The starting design was a 90-residue minibinder set against a C2 domain-containing protein from Macrostomum lignano.

Target: RNAVKSRALGQLDPALYLNEDAEEHYEQGPGHVGRLWFVLRYTQDTEQLTVWVRKARNLRPRLDSTSSNSGAAGDYCIRLALENDDRRVLTTSVKRRTSNPNFDEKFCFQVPSSCLESQAIRLTALQIDRQKRQKAIGHVTYPLRELLSLDKDCRLYRDLDSEAE

Starting design: SIFYEDEIELNGEKYNLYLRIDKLEDGNYKALAIGKNDEKIYLLDIDITPDMIVPTSGGRISDDDDEEEFIKVQDGLFQYAKEIIKILLQ

The two are predicted to dock like this:
């Protein structure tokens, strides 16, 4: 099989991207409700999953037919939970009036190593309205079996899966 | 599934490229691209429609936390995979 190698890095000008955050200017697919950047690390000695919620970008507010035109950017936070475990729910601070919040918050979950094959971490982007009600706009579910490199940072981004129609 | 493999260079380092393209029930495609060497694994998920090819997720497994490297290698991996997808699905 002949490899196609002619277009590796030699045709991109990386200097144009070094001074801009390429994470801020990405191409969006239809139905895009946002993208979440986070880092996962499982520390075997302590059996702890560390979740570093870095930032979200291009969060799309849920428009409620009863809401007035309250502006373009909403207030957002990220809810973290192990799937099917409602006892340990953690939440970032609320970032106000931005569709591009920077969170930079770390969280720890105790996850026995025997549970890595069956557990998942769920990250849900929540919109907070003026009455402090929470509306989920999208989520990521990450199965922990995919962390097969233990004791290392898994630096990730994911397009959010939309919640509902 | 369509499989493609290559040896490529991203950000001055050599990687093995593994690309798998799957046809979905609606006639669109998804691709998984992996760039891997002895120290690092980069991953991308790509949505493919007649109108667009876009990354929807990505990641790196590595011992270091070099954010600029992550951005540059992810972009390079995507651009390379995108061109191969265009060739293979024409």
């Amino acid at each position: 099989r002949n490899a196609v190698k002619s277009r590796a890095l030699g045709q991109l000008d990386p200097a144009l991207y070094l001074n801009e955050d390429a994470e801020e200017h990405y191409e969006q697919g239809p139905g895009h409700v946002g993208r979440l950047w986070f880092v996962l690390r499982y520390t075997q000695d302590t059996e702890q999953l560390t979740v570093w919620v870095r930032k979200a970008r291009n969060l799309r507010p849920r428009l409620d037919s009863t809401s007035s035109n309250s502006g373009a950017a909403g207030d957002y936070c990220i809810r973290l939970a192990l799937e099917n475990d409602d006892r340990r729910v953690l939440t970032t601070s609320v970032k106000r009036r931005t569709s591009n919040p920077n969170f930079d918050e770390k969280f720890c979950f105790q996850v026995p190593s025997s549970c890595l094959e069956s557990q998942a971490i769920r990250l849900t982007a929540l919109q907070i309205d003026r009455q402090k009600r929470q509306k989920a706009i999208g989520h990521v579910t990450y199965p922990l079996r995919e962390l097969l490199s233990l004791d290392k940072d898994c630096r990730l981004y994911r397009d959010l899966d939309s919640e509902a129609e | 599934s369509i499989f493609y493999e290559d040896e490529i260079e991203l950000n001055g380092e050599k990687y093995n490229l593994y690309l798998r393209i799957d046809k979905l029930e609606d006639g669109n495609y998804k691709a998984l691209a992996i760039g891997k060497n002895d120290e690092k694994i980069y991953l991308l998920d790509i949505d493919i429609t007649p109108d667009m090819i876009v990354p929807t997720s990505g990641g790196r497994i590595s011992d270091d936390d070099d954010e600029e490297e992550f951005i540059k290698v992810q972009d390079g991996l995507f651009q390379y995979a995108k061109e191969i997808i265009k060739i293979l699905l024409q």

The binder's fifth strand lay along a target strand, with Thr56, Gly58 and Arg60 making backbone hydrogen bonds to target Asp159, Tyr157 and Arg155, respectively. The following loop and helix added salt bridges and packing. All structures were computed, and every binding outcome was predicted from a modelled interface rather than measured. Each variant was built on, and compared with, the best design so far, called the reference.

## Variant 1

Binder substitutions p.Leu44Glu, p.Phe70Trp and p.Ile71Val came together. Strand residue Leu44 had grazed target Tyr157; in the helix, Phe70 had packed against target Arg155 and Tyr157, and Ile71 against Ala22 and Glu23. One would have expected much weaker binding than for the reference. No reliable pose emerged, leaving the effects of added charge and altered bulk inseparable.

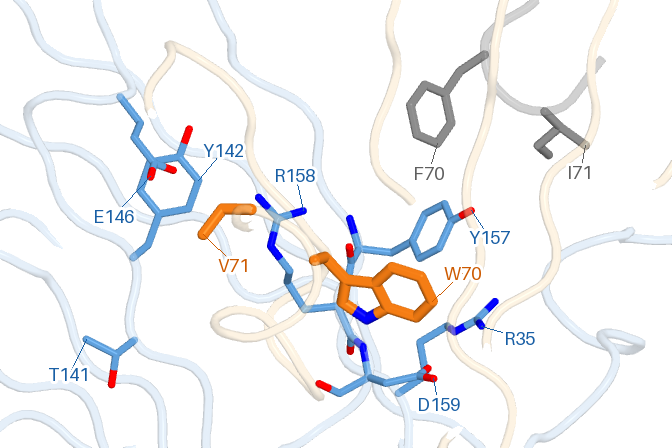
Substitutions p.Phe70Trp and p.Ile71Val overlaid on the reference pose near target Arg35, Tyr157 and Arg158, with old side chains gray, new ones orange and target residues blue. The close-ups each come from a single predicted structure, whose polar contacts are dashed; the description keeps to bonds found in a majority of the models.

## Variant 2

Here p.Gly58Val accompanied p.Phe70Glu. Gly58 had paired with target Tyr157, and Phe70 had rested on Arg155 and Tyr157. Predicted binding seemed far weaker, and the binder could not be placed confidently. A branched side chain might have disturbed the strand pairing, or a carboxylate might have suited the ring's site poorly.

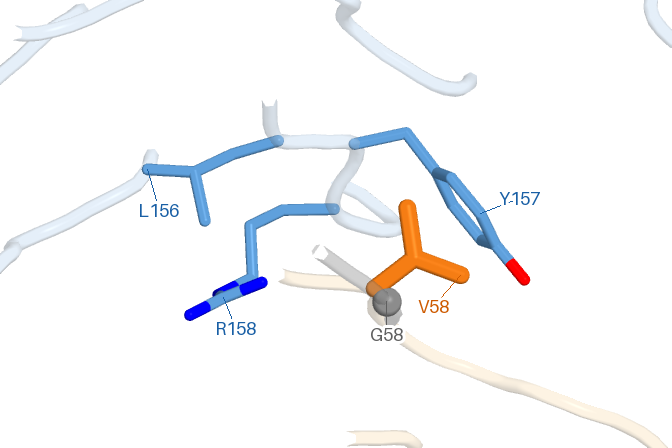
Substitution p.Gly58Val overlaid on the reference pose beside target Leu156, Tyr157 and Arg158.

## Variant 3

Next, p.Gly58Val was combined with p.Arg60Glu. Both original residues had paired with the target strand, Arg60 sitting near the like charge of target Arg155. The variant behaved in the model as a severely compromised binder, with no dependable pose. Glutamate should have relieved that repulsion, so suspicion fell on valine, though neither was isolated.

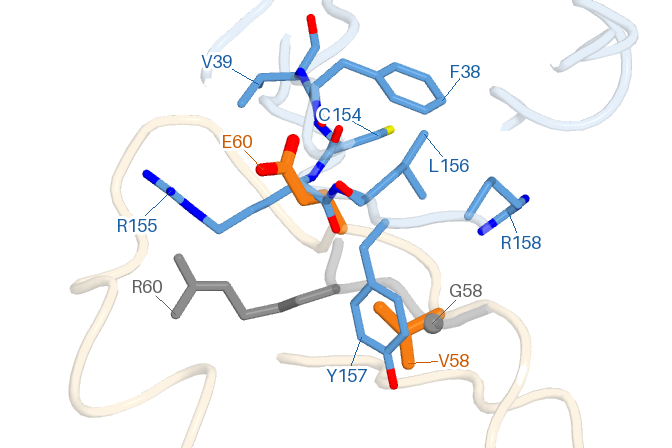
Substitutions p.Gly58Val and p.Arg60Glu overlaid on the reference pose along target Cys154 to Arg158.

## Variant 4

This variant carried p.Val54Ser and p.Ile87Trp. Strand residue Val54 had packed against target Glu27, while helical Ile87 had no consistent target contact. One would have expected a much looser grip. The pose was uncertain; serine may have sacrificed packing, or bulky tryptophan may have strained the binder's fold.

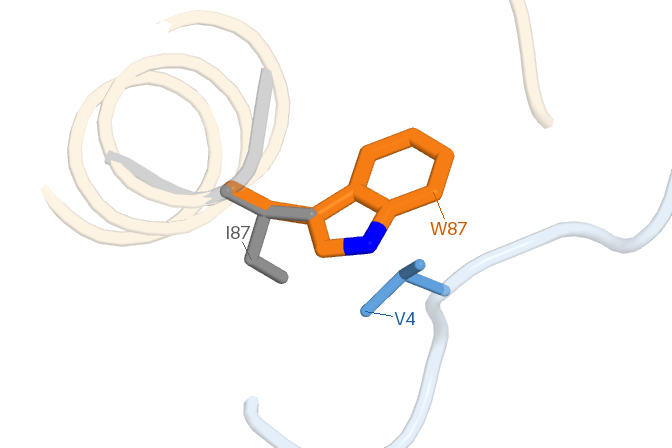
Substitution p.Ile87Trp overlaid on the reference pose near target Val4.

## Variant 5

Both p.Glu67Arg and p.Phe70Tyr lay in the helix. Glu67 had formed a salt bridge with target Arg54 despite nearby Asp21 and Glu23, and Phe70 had leaned on Arg155 and Tyr157. Computed binding strength seemed far below the reference's, and no convincing arrangement appeared. Charge reversal plausibly turned attraction to Arg54 into repulsion, although tyrosine's hydroxyl could also have mattered.

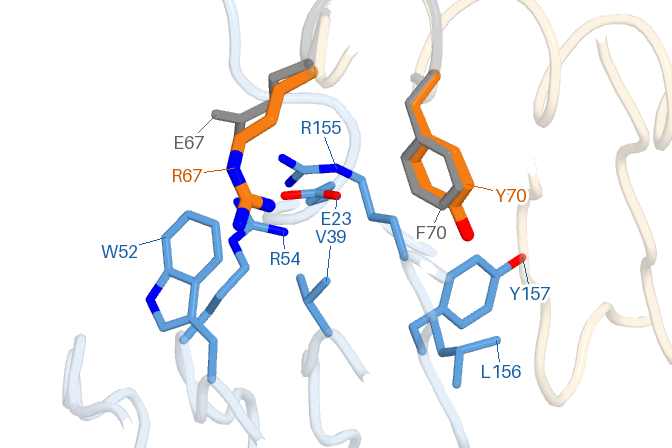
Substitutions p.Glu67Arg and p.Phe70Tyr overlaid on the reference pose near target Glu23, Arg54, Arg155 and Tyr157.

## Variant 6

Substitutions p.Ile53Glu and p.Ser57Asn altered the fifth strand, where Ile53 had brushed target Glu27 and Ser57 had packed against Arg158. The model treated this as a badly impaired binder and gave no trustworthy pose. Both new residues generally favor strands less, which may have loosened the pairing edge.

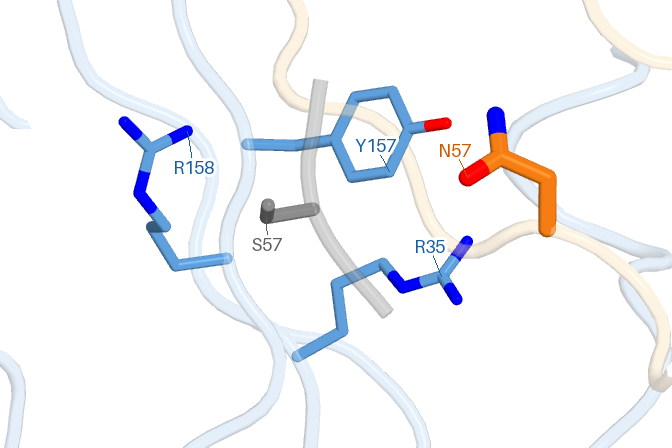
Substitution p.Ser57Asn overlaid on the reference pose near target Arg35, Tyr157 and Arg158.

## Variant 7

Here p.Arg60Pro joined p.Glu83Asp. Arg60 had bonded to the backbone of target Arg155; helical Glu83 had no lasting target contact. One would have expected far weaker binding. The placement was unreliable, perhaps because proline lacks an amide hydrogen and distorts strand pairing, though aspartate could also have weakened the helix.

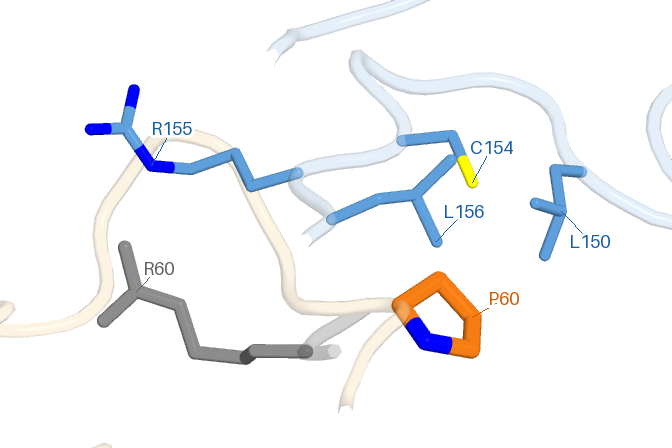
Substitution p.Arg60Pro near target Leu150, Cys154, Arg155 and Leu156.

## Variant 8

Substitutions p.Asp63Gln and p.Phe70Gln replaced a loop residue that had packed and formed a salt bridge with target Lys152, and the ring against Arg155 and Tyr157. Predicted affinity seemed much lower, with no settled pose. Neutral glutamine could not preserve the salt bridge, one possible cause.

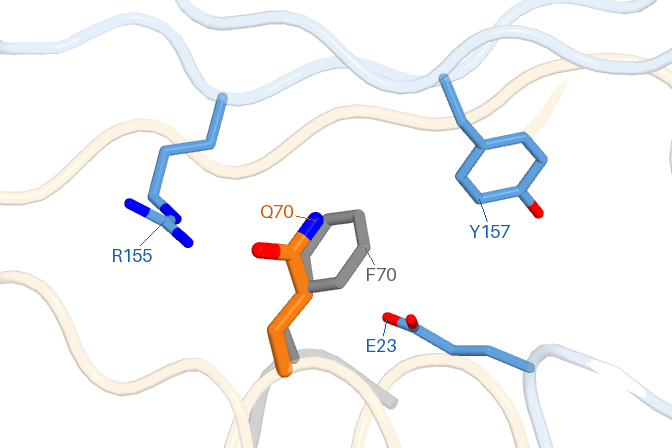
Substitution p.Phe70Gln near target Glu23, Arg155 and Tyr157.

## Variant 9

This variant paired p.Ser62Glu with p.Tyr80Leu. Loop residue Ser62 had lightly touched target Lys152 and Asp153, while helical Tyr80 had no regular target partner. It behaved computationally as a far poorer binder, lacking a credible pose. Such sparse original contacts did not explain the result.

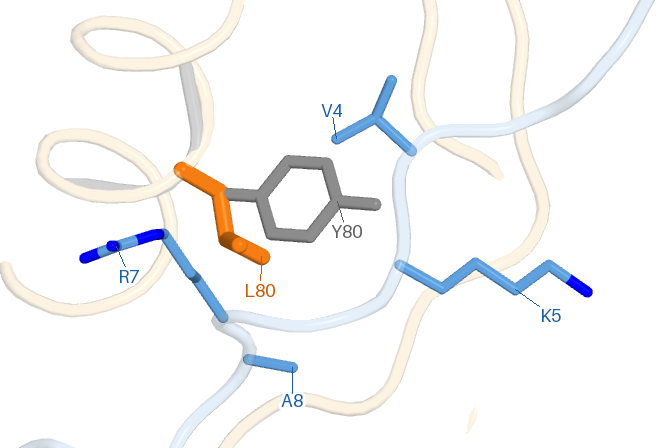
Substitution p.Tyr80Leu overlaid on the reference pose near target Val4, Lys5, Arg7 and Ala8.

## Variant 10

The helix received p.Phe70Ile and p.Lys82Glu. Phe70 had covered target Arg155 and Tyr157, and Lys82 had skimmed Glu27. One would have expected substantially weaker binding. No firm pose resulted; isoleucine may have fitted poorly, or the new glutamate may have been repelled by Glu27.

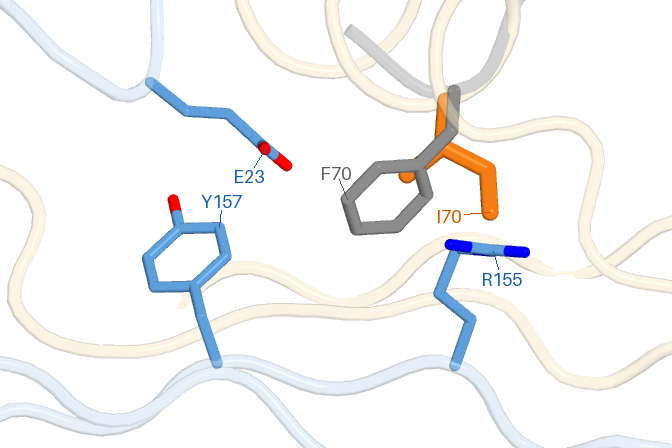
Substitution p.Phe70Ile overlaid on the reference pose near target Glu23, Arg155 and Tyr157.

## Variant 11

Substitution p.Gly58Val returned alongside p.Lys72Glu. Gly58 had paired with target Tyr157, whereas helical Lys72 had only grazed Leu18. Modelled binding seemed far weaker, with the position unresolved. The same result with different companions strengthened the case against valine at 58.

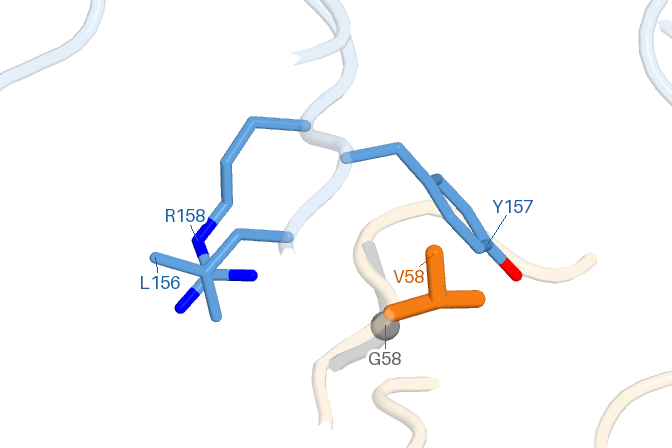
Substitution p.Gly58Val overlaid on the reference pose beside target Leu156, Tyr157 and Arg158.

## Variant 12

Substitutions p.Leu43Lys and p.Phe70His came next. Leu43, in the fourth strand, had no stable target contact; Phe70 had packed against target Arg155 and Tyr157. The variant behaved in the model as a greatly improved binder and became the reference, carrying both substitutions forward.

Lys43 just reached target Leu148, and His70 had no persistent target contact. Target Arg155 gained packing from binder Arg60 and a salt bridge from Glu67, while losing its bridge to Asp65. Binder Asp65 also left the like-charged target Asp153, and Gln74 lost its hydrogen bond to target Tyr157. The gain probably reflected a resettled interface, and neither substitution could be credited alone. Packing by Phe70 was evidently dispensable, so its loss alone could not explain the earlier results.

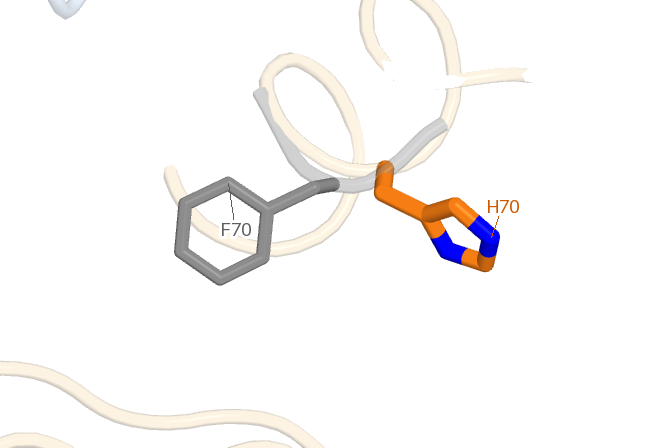
Substitution p.Phe70His with the old binder overlaid on the new pose and no target residue close enough to draw.

## Variant 13

The new reference received p.Phe3Tyr and p.Tyr80Trp. In its pose, first-strand Phe3 had packed against target Arg1 and Ala3, and Tyr80 against Gly10 and Leu12. One would have expected this variant to bind much more weakly.

Tyr3 made a backbone hydrogen bond with target Asn2, but Trp80 only brushed Gly10. Binder Tyr4 gained packing on target Val4 and Lys5, and Ile8 on Gly10, while Ile61 lost target Leu148 and Ser149. The larger rings may have shifted the binder at the expense of more useful packing.

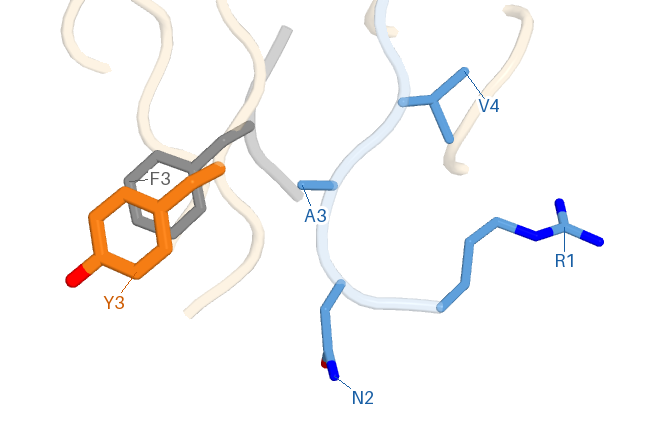
Substitution p.Phe3Tyr beside target Arg1, Asn2, Ala3 and Val4.

## Variant 14

Substitutions p.Ser57Gly and p.Gly58Val changed neighbors. Ser57 had packed against target Arg158, and Gly58 had made backbone hydrogen bonds with Tyr157 and Arg158. Predicted binding seemed far weaker than the reference's.

Gly57 scarcely touched Tyr157 and Arg158. Val58 stayed paired with Tyr157 and packed against it but lost the Arg158 bond, while binder Asp45 gained a salt bridge to Arg158. Valine could therefore be accommodated, but perhaps only awkwardly, and glycine's flexibility at 57 may have added a cost.

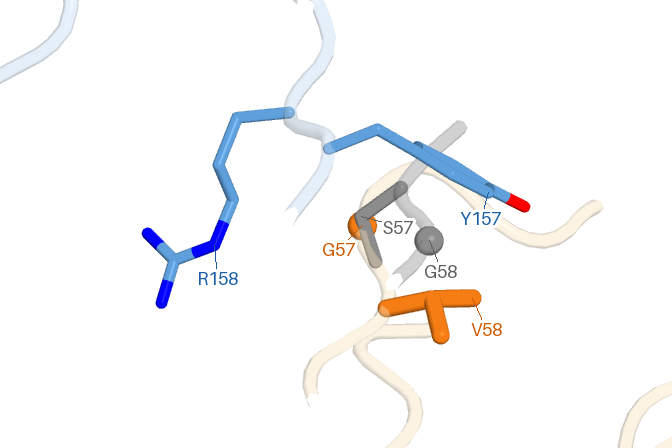
Substitutions p.Ser57Gly and p.Gly58Val beside target Tyr157 and Arg158.

## Variant 15

Substitutions p.Pro55Asn, p.Gly59Val and p.Arg60Glu all lay in the fifth strand. Pro55 had made a backbone hydrogen bond to target Arg35, and Gly59 had grazed Leu148, Arg155 and Leu156. Arg60 had paired and packed with Arg155 despite their like charges. The variant behaved in the model as an improved binder, and all three substitutions were kept.

Asn55 retained the Arg35 bond and added hydrogen bonding and packing with target Tyr157. Val59 packed against Leu156, and Glu60 preserved its Arg155 contacts while turning repulsion into a salt bridge. Elsewhere, binder Leu10, Glu39 and Ile61 gained contacts with target Tyr17, Lys152 and Leu150, respectively; Met52 lost Gly29, Val54 lost Glu27, and Gly58 lost its Arg158 bond. Better polar, hydrophobic and charge matching probably combined. Glu60 succeeding here pointed further toward Val58 as the liability in variant 3.

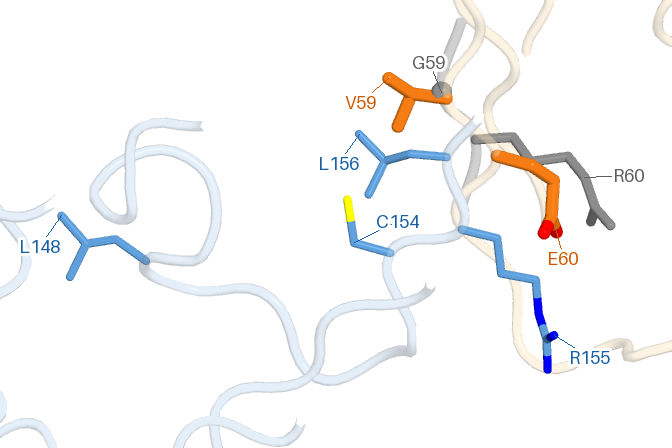
Substitutions p.Gly59Val and p.Arg60Glu near target Leu148, Cys154, Arg155 and Leu156.

## The final design

Variant 15 was best overall, with a confidently modelled interface and far stronger predicted binding than the start. It carried p.Leu43Lys, p.Pro55Asn, p.Gly59Val, p.Arg60Glu and p.Phe70His.

Final design: SIFYEDEIELNGEKYNLYLRIDKLEDGNYKALAIGKNDEKIYKLDIDITPDMIVNTSGVEISDDDDEEEHIKVQDGLFQYAKEIIKILLQ

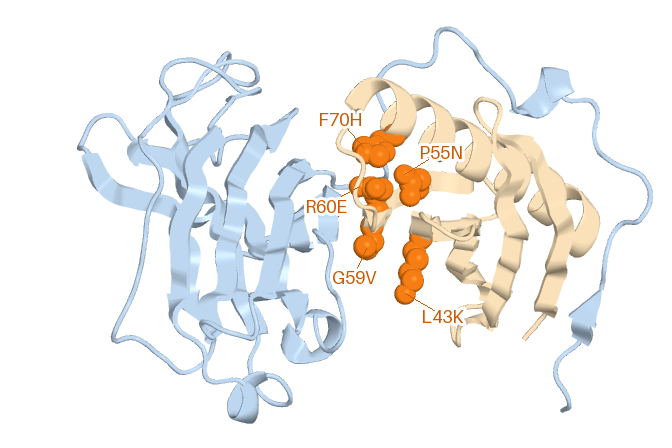
The final complex, with the target pale blue, the binder pale orange and side chains differing from the start as orange spheres.

The predictions favored a binder strand paired through positions 56, 58 and 60 with target Asp159, Tyr157 and Arg155. Along it, they favored serine at 57, glycine at 58, a polar amide at 55 for Tyr157, hydrophobic side chains at 59 and 61 for Leu156 and Leu150, and an acid at 60 for Arg155. Beyond the strand, binder Glu67 met target Arg54 and Lys55, Asp63 packed against Lys152, and Phe3 and Tyr80 covered target Val4 and Leu12, respectively. Histidine at 70, with lysine at 43, was the only successful replacement there.

The predictions disfavored valine at 58 most consistently. Proline at 60, a positive charge at 67 and larger rings at 3 and 80 also appeared worth avoiding, although each was tested only alongside another substitution.